The target is the archaeal 30S ribosomal protein S19e.

Target sequence: MKQELSDQQIKAAILGKLKNRGCWGARYAPLDSLVRWLSKKIRRNGKRIRKLVNQLVNDGYVLLHKKGATISLNPKKSKEIIEYIKRF

Starting nanobody, numbered sequentially along the chain: EVQLVESGGGLVQPGGSLRLSCAASGFTFSKSQMSWVRQAPGKGLEWVATIQGRAGHPDYVDSVQGRFTISRDNAKKSLYLQMNSLRAEDTAVYYCARVGISLAGPGYEVDKRGQGTLVTVSS

Computed backbone of the complex, before any changes:
Amino acid sequence: MKQELSDQQIKAAILGKLKNRGCWGARYAPLDSLVRWLSKKIRRNGKRIRKLVNQLVNDGYVLLHKKGATISLNPKKSKEIIEYIKRF
Amino acid sequence: EVQLVESGGGLVQPGGSLRLSCAASGFTFSKSQMSWVRQAPGKGLEWVATIQGRAGHPDYVDSVQGRFTISRDNAKKSLYLQMNSLRAEDTAVYYCARVGISLAGPGYEVDKRGQGTLVTVSS
């Protein structure tokens, strides 16, 4: 049985996917691909995931590039990101 | 109430410089993604630059890269655009905007914008 993931768990999945792909600073990943991957995994439409990406951007955990088409982890927040992934 | 008030526009010759300012109020400025967007006469809105809140990470449209610098002062709740090496094609009304990534697809969505400030680049 799949349980509904919390906002924190979804944020941790976003951060974790980017970390596993090594997408820090100038090493970008396509945002649409990330949203599509997670949408399939949790069976949620992309609007909630994009809202949570905006929150991660606003809190300084992720960086947007190419007019928001690509995303990477903020290396200045690496300690906080790793702890977030471990906790959630 | 969210308010964004632009200033600093004017008439300048090609090759000149201007600095635009935007005073923000009614929201947590330091956490918000902020953009400059512009509208040339008879044209649609064009995204110019975005700067993220706490990260301070800037992003620019290719046509202004190297000439324009977006910056912010979170303590003064102010957004700036330093425009150097101005060209006739930079003539537009420039808007200060609070933005986020689109919830429906790629790109930024404008959540709120100001009234605009006119920049005219002409000899």

Every verdict on binding rests on a predicted interface, so structures and outcomes alike are computed, not measured.

The first step makes p.Ile101Val and p.Leu103Ala in CDR3, and predicted affinity decreases sharply. Binder Ile101 originally sits against target Leu31, Arg50, Val53, Asn54 and Leu64, and binder Leu103 against target Arg50 and Lys51. Shorter side chains probably bury less surface, though the variant cannot be placed reliably.

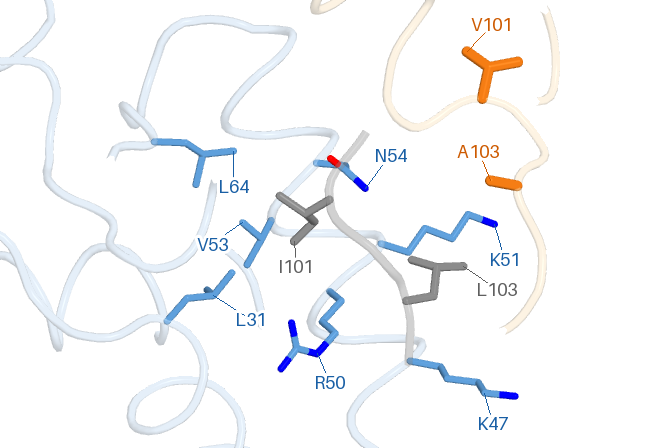
Replacements p.Ile101Val and p.Leu103Ala are overlaid on the earlier pose, with old side chains gray, new ones orange and target residues, including Arg50, Val53 and Leu64, blue. Each close-up shows one of several predicted models, with close polar atoms joined by dashes; some don't hold up in repeat predictions, and the text doesn't count them.

With p.Lys31Leu and p.Leu103Asp, predicted binding is much weaker. No dependable pose emerges, but leucine cannot keep the CDR1 salt bridge to target Asp59, and aspartate, despite its complementary charge, may pack poorly along target Arg50 and Lys51.

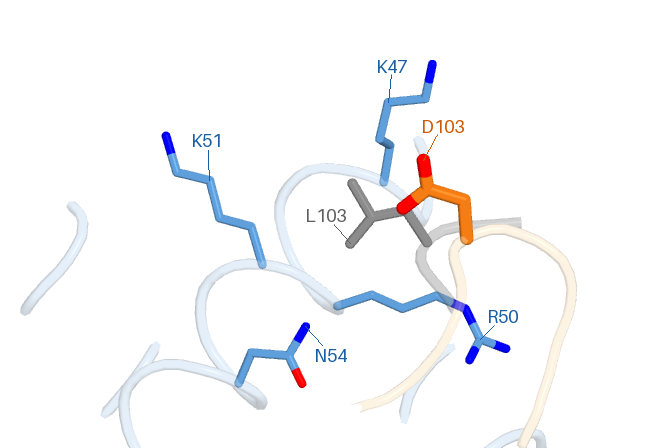
Replacement p.Leu103Asp is shown with target Lys47, Arg50 and Lys51.

Next come p.Ala55Phe and p.Asp59Tyr in CDR2, and computed binding goes down steeply. Binder Ala55 only grazes target Leu63 and Asn74, whereas binder Asp59 hydrogen-bonds to the backbone of target Lys66 and Lys67. An aromatic ring could disrupt that polar fit, although the new geometry is uncertain.

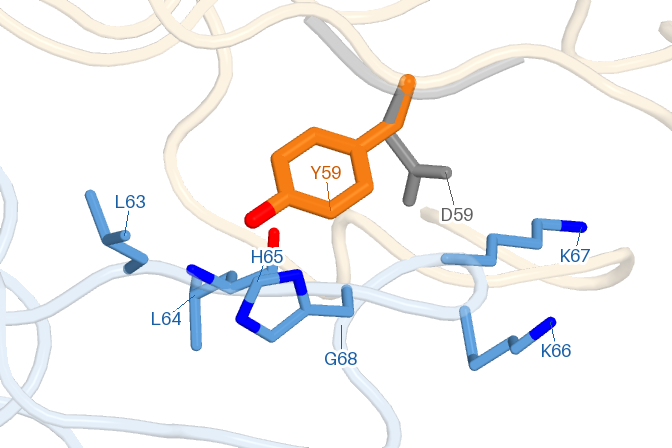
Replacement p.Asp59Tyr is overlaid on the earlier pose beside target His65, Lys66 and Lys67.

Combining p.Gly105Leu and p.Gly107Ala is expected to hurt badly. The backbone of binder Gly105 hydrogen-bonds to target Arg50, and binder Gly107 brushes target Lys67. Adding side chains may distort CDR3, but there is no trustworthy model to check.

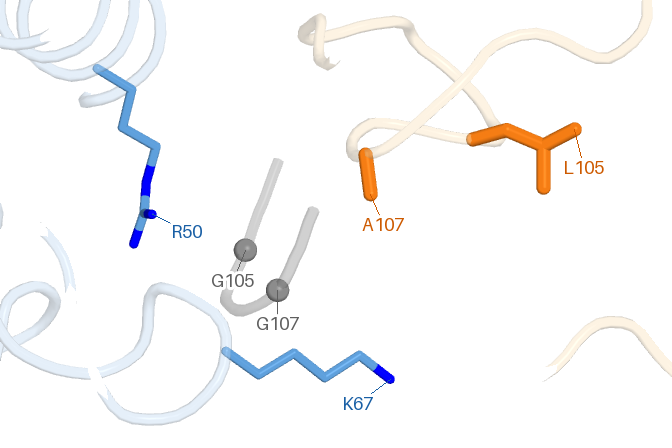
Replacements p.Gly105Leu and p.Gly107Ala are overlaid on the earlier pose near target Arg50 and Lys67.

After p.Ile101Asn and p.Gly105Asp, predicted binding is greatly reduced. Binder Asn101 keeps the backbone hydrogen bond to target Asn54 but none of isoleucine's packing. Binder Asp105 gains a salt bridge to target Arg50 while approaching the like-charged target Asp32. Lost burial and repulsion plausibly outweigh the new bridge.

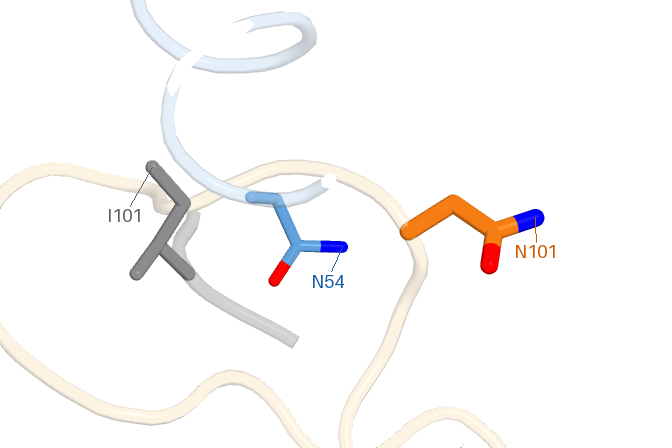
Replacement p.Ile101Asn appears beside target Asn54, with the old binder overlaid on the new pose.

With p.Gln33Leu in CDR1 and p.Arg54Leu in CDR2, predicted affinity increases. Binder residue 33 trades its hydrogen bond to target Asn54 and contact with target Val57 for packing against target Leu64. Binder Leu54 rests on target Asp59, where arginine only skims target Asn58. Nonpolar packing from either leucine could be responsible. This variant replaces the start as the working design.

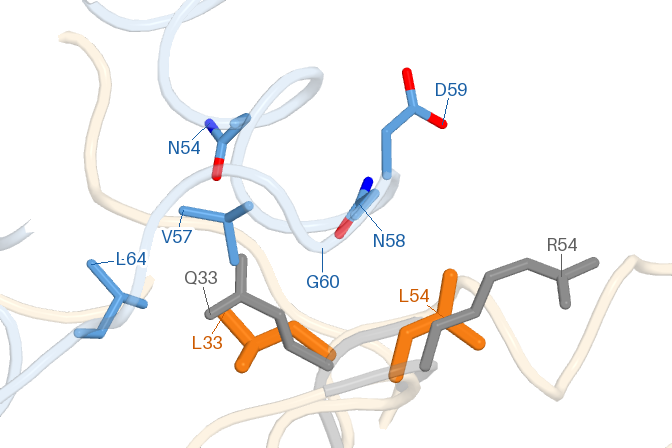
Replacements p.Gln33Leu and p.Arg54Leu are shown with target Asn54, Val57, Asp59 and Leu64.

The next step pairs p.Lys31Leu with p.Leu103Gln, and computed binding goes far down. The salt bridge to target Asp59 disappears, and binder Gln103 hardly reaches target Lys47 and Arg50. New contacts from binder Pro106 and Gly107 apparently cannot compensate.

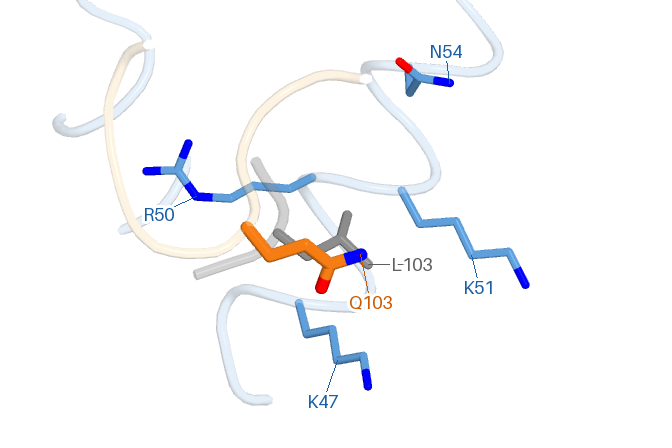
Replacement p.Leu103Gln is drawn with target Lys47, Arg50 and Lys51.

For p.Leu103Tyr with p.Gly105Asp, predicted binding is weaker. The tyrosine still lies along the target helix, touching Lys47, Arg50 and Lys51, but binder Asp105 lacks glycine's backbone bond to target Arg50. The cost may lie in the ring's bulk or the loop's altered shape.

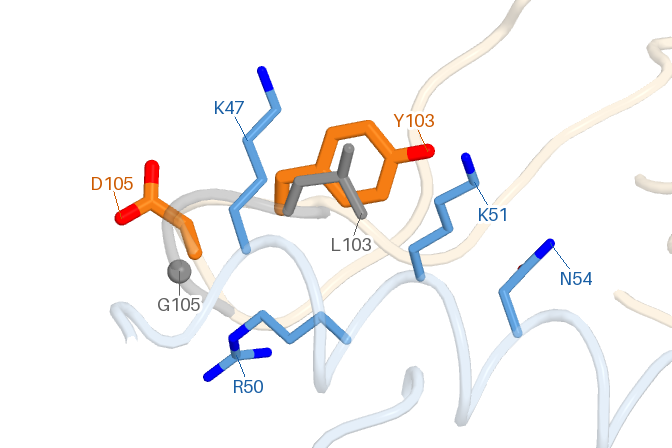
Replacements p.Leu103Tyr and p.Gly105Asp appear with target Lys47, Arg50 and Lys51.

Introducing p.His57Gln and p.Leu103Trp is expected to hurt. In CDR2, binder Gln57 loses histidine's hydrogen bond and packing with target His65. Binder Trp103, perhaps too large for leucine's place, leans on target Lys47 instead of Arg50 and Lys51, and binder Gly105 loses its backbone bond.

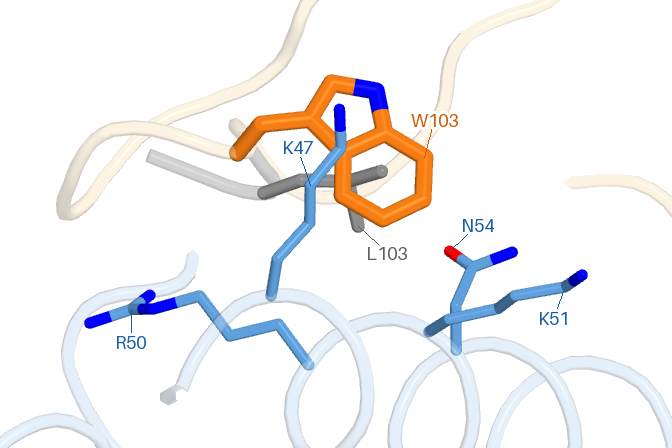
Replacement p.Leu103Trp is shown beside target Lys47, Arg50 and Lys51.

With p.Gly100Gln and p.Ile101Leu, predicted binding is stronger. Binder Gln100, like the glycine, only grazes target Asn54. Binder Leu101 keeps its backbone bond to that asparagine and its packing on target Val53 and Leu64, while shifting from target Arg50 and Asn54 toward Leu31 and Gly68. Leucine's branching may suit this hydrophobic patch better, though CDR2 also gains contacts. Both replacements are carried forward.

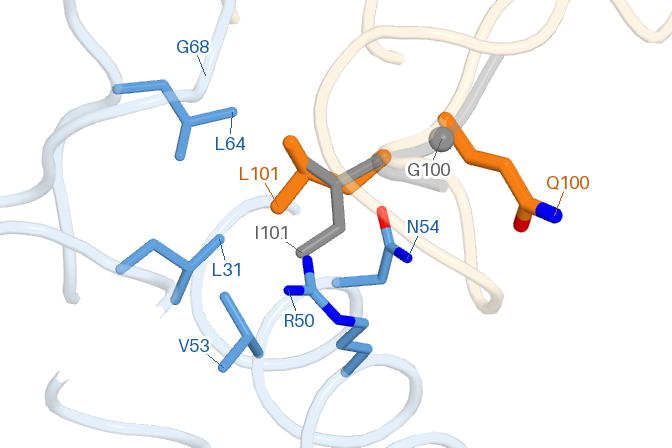
Replacements p.Gly100Gln and p.Ile101Leu are drawn with target Leu31, Val53, Asn54 and Leu64.

Then come p.Leu33Gln and p.Asp111Leu, and computed binding goes up. Restored binder Gln33 again hydrogen-bonds to target Asn54 and touches target Val57, a sensible match for a partly polar surface. Binder Gln100 and Ser102 also engage the helix. Binder residue 111 has no stable target contact before or after, so any contribution is presumably indirect. The working design takes both.

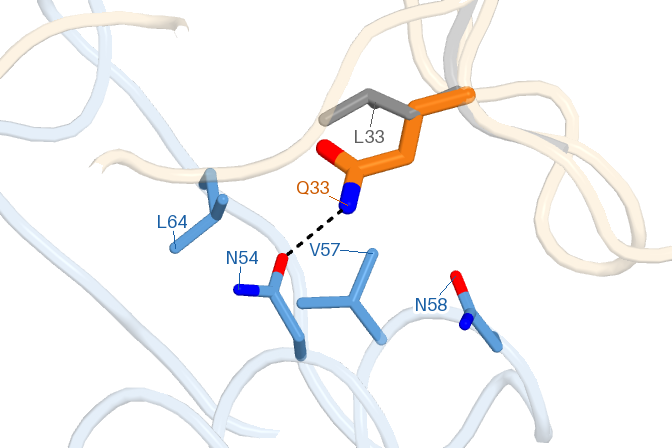
Replacement p.Leu33Gln appears with target Asn54, Val57 and Leu64.

After p.His57Phe and p.Ser102Glu, predicted affinity decreases greatly. Binder Phe57 preserves packing on target Leu63 and His65 but cannot make histidine's hydrogen bonds to target His65 and the Leu64 backbone. Binder Gln52 also loses its bond to target Val62. Binder Glu102 keeps the backbone bond to target Arg50, so CDR2 is the likelier source of the loss.

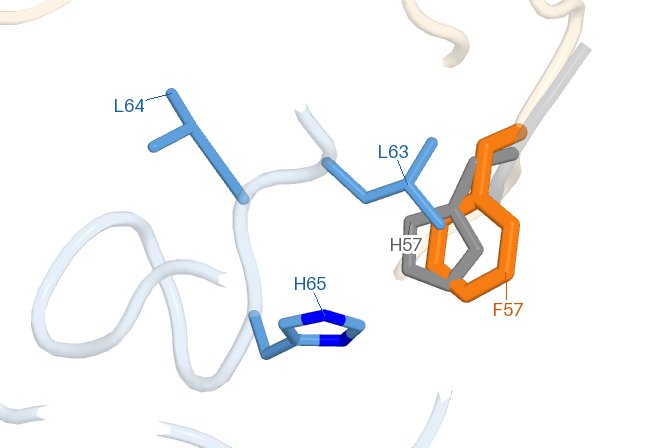
Replacement p.His57Phe is shown with target Leu63, Leu64 and His65.

Under p.Gln52Met and p.Gln100Ser, predicted binding is reduced. Methionine lies against target Val57, Leu63 and Leu64 but lacks the amide that bonds to the backbone of target Val62 and Leu64. Serine scarcely reaches target Asn54. Packing seems a poor substitute for satisfying the strand's polar edge.

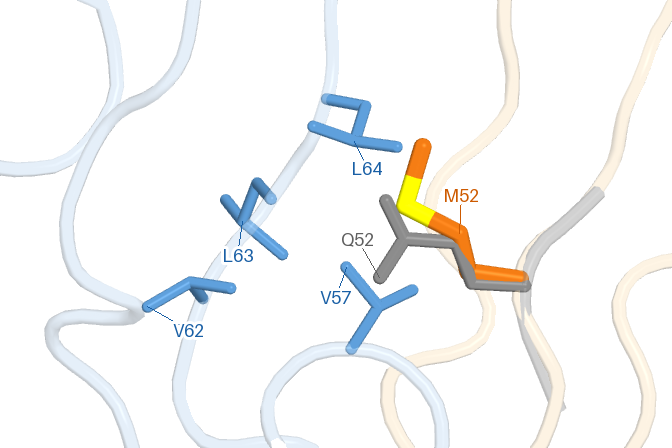
Replacement p.Gln52Met is drawn with target Val57, Val62, Leu63 and Leu64.

Making p.Pro106Met and p.Tyr108Gln leaves predicted binding about the same. Binder residue 106 gives up only glancing contacts, and binder Gln108 touches target Lys67 as tyrosine does. The backbone bonds from binder Ser102 and Gly105 to target Arg50 vanish, suggesting they are dispensable here. Neither replacement is kept.

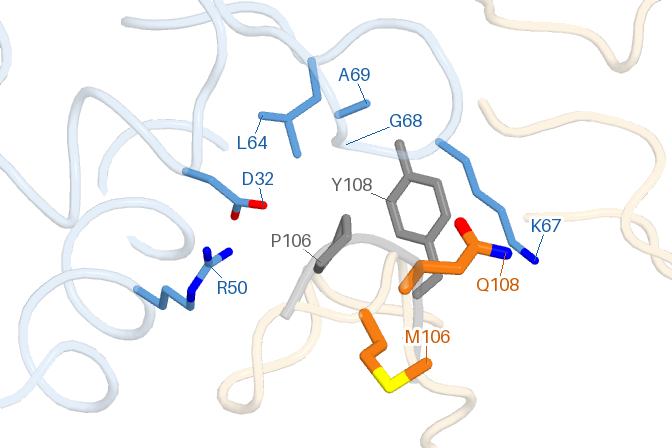
Replacements p.Pro106Met and p.Tyr108Gln appear with target Asp32, Arg50 and Lys67.

With p.Gln100Tyr and p.Ala104Ser, computed binding hardly moves. The tyrosine meets target Asn54 more lightly than glutamine, and the serine just skims target Lys47 and Arg50. Both positions look peripheral, and the working design stands.

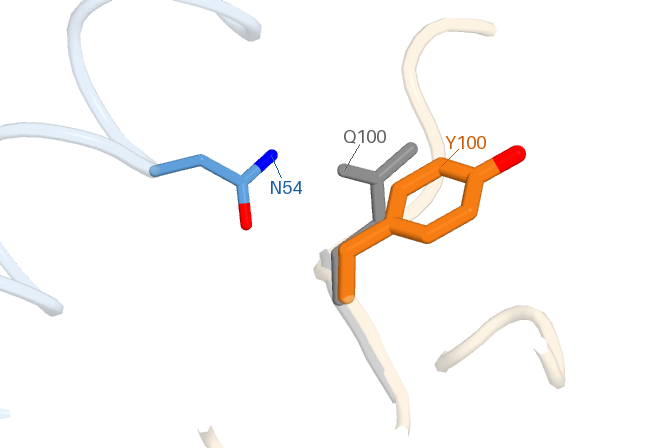
Replacement p.Gln100Tyr is shown beside target Asn54.

Pairing p.Gln33Ile with p.His57Phe makes predicted binding weaker. Isoleucine still touches target Val57, and phenylalanine target His65, but neither can hydrogen-bond through its side chain. That probably leaves polar groups on target Asn54, Leu64 and His65 short of partners.

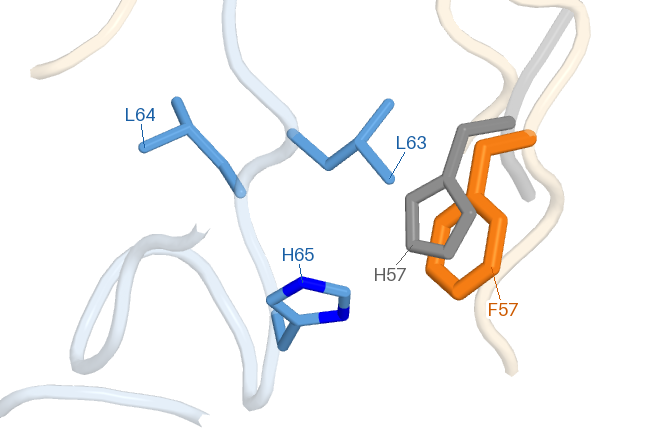
Replacement p.His57Phe is drawn against target Leu63, Leu64 and His65.

For p.Ser102Glu with p.Ala104Tyr, predicted binding is essentially unchanged, and neither is retained. Binder Glu102 maintains the backbone bond to target Arg50, while binder Tyr104 adds packing and a hydrogen bond with target Lys47 to no evident benefit. Tolerance of the glutamate here points to binder Phe57 as the problem in their earlier pairing.

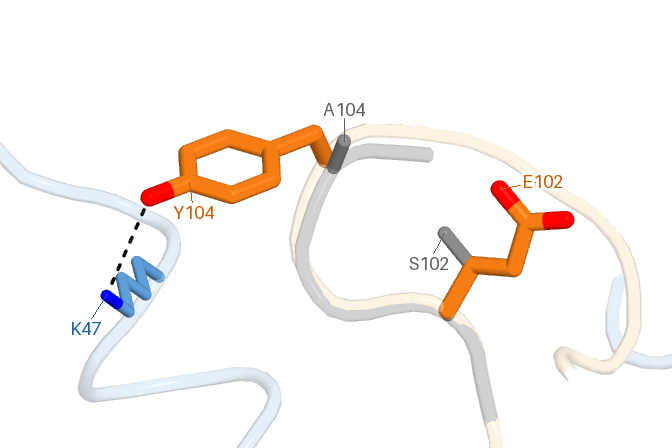
Replacements p.Ser102Glu and p.Ala104Tyr appear with target Lys47.

Following p.Asp59Tyr and p.Gln100His, computed binding goes down sharply. Binder His100 still contacts target Asn54. Binder Tyr59, however, merely rests on target Lys67, without aspartate's bonds to the backbone of target Lys66 and Lys67, and binder His57 loses its bond to target Leu64. This target loop appears to prefer a compact hydrogen-bond acceptor.

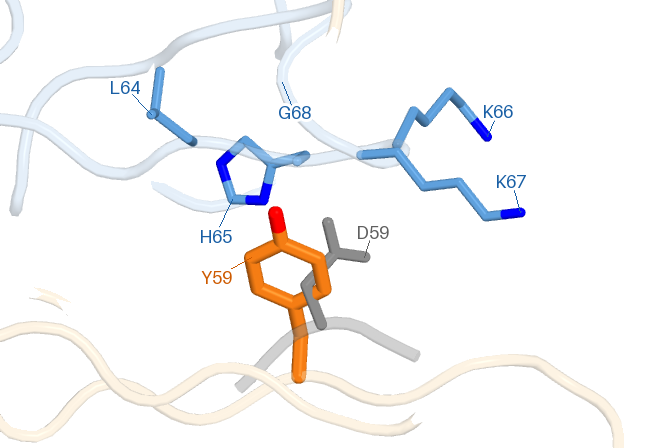
Replacement p.Asp59Tyr is shown with target His65, Lys66 and Lys67.

With p.His57Leu and p.Gly107Glu, predicted binding is far weaker. Of histidine's contacts, leucine retains only target Leu63. Glutamate packs against target Lys67 in place of glycine's backbone-to-backbone bond. Both exchange hydrogen bonds for simple contact, and either could account for the drop.

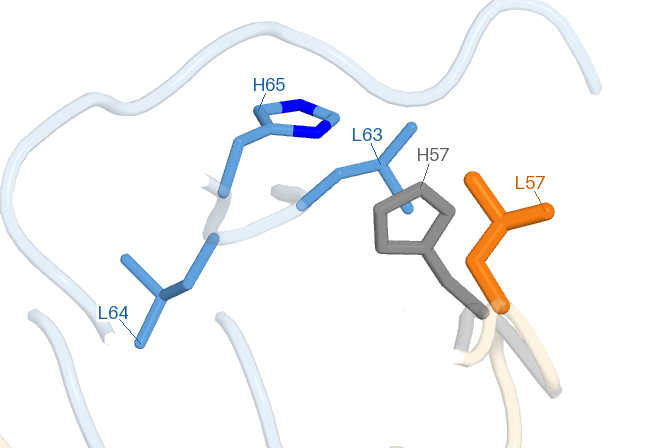
Replacement p.His57Leu is drawn with target Leu63, Leu64 and His65.

The best design overall carries p.Arg54Leu, p.Gly100Gln, p.Ile101Leu and p.Asp111Leu, with binder Gln33 restored. Its interface is confidently modelled, and its predicted binding is much stronger than that of the start.

Final sequence: EVQLVESGGGLVQPGGSLRLSCAASGFTFSKSQMSWVRQAPGKGLEWVATIQGLAGHPDYVDSVQGRFTISRDNAKKSLYLQMNSLRAEDTAVYYCARVQLSLAGPGYEVLKRGQGTLVTVSS

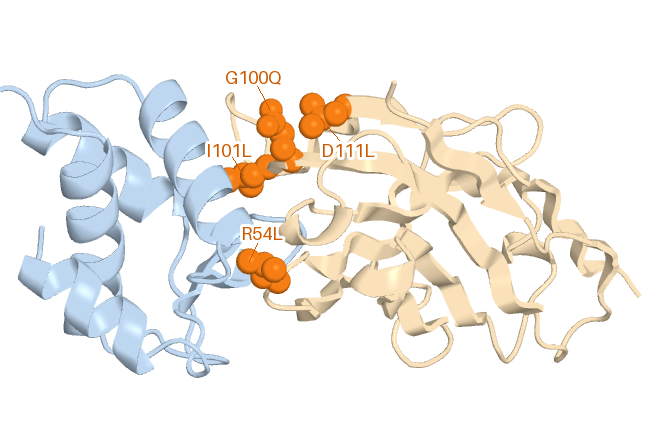
The whole final complex shows the target in pale blue, the binder in pale orange and side chains that differ from the start as orange spheres.

Because the replacements come in pairs, preferences at single positions remain inferences. Along the target strand and loop from Val62 to Lys67, the predictions favor hydrogen-bonding side chains that reach the backbone: binder Gln52, His57 and Asp59. Along the target helix, they favor binder Lys31 for its charge opposite target Asp59, binder Leu54 packed against that same aspartate, and the amide of binder Gln33 facing target Asn54. In CDR3 they favor aliphatic side chains, with binder Leu101 on target Leu31, Val53 and Leu64, and binder Leu103 along target Lys47, Arg50 and Lys51.

Binder positions 100, 102, 104, 106 and 108 appear more tolerant. The predictions argue against trading the hydrogen bonds of CDR2 for hydrophobic bulk, making binder residues 101 and 103 smaller or polar, putting an aromatic ring at 103, and adding side chains to binder Gly105 and Gly107.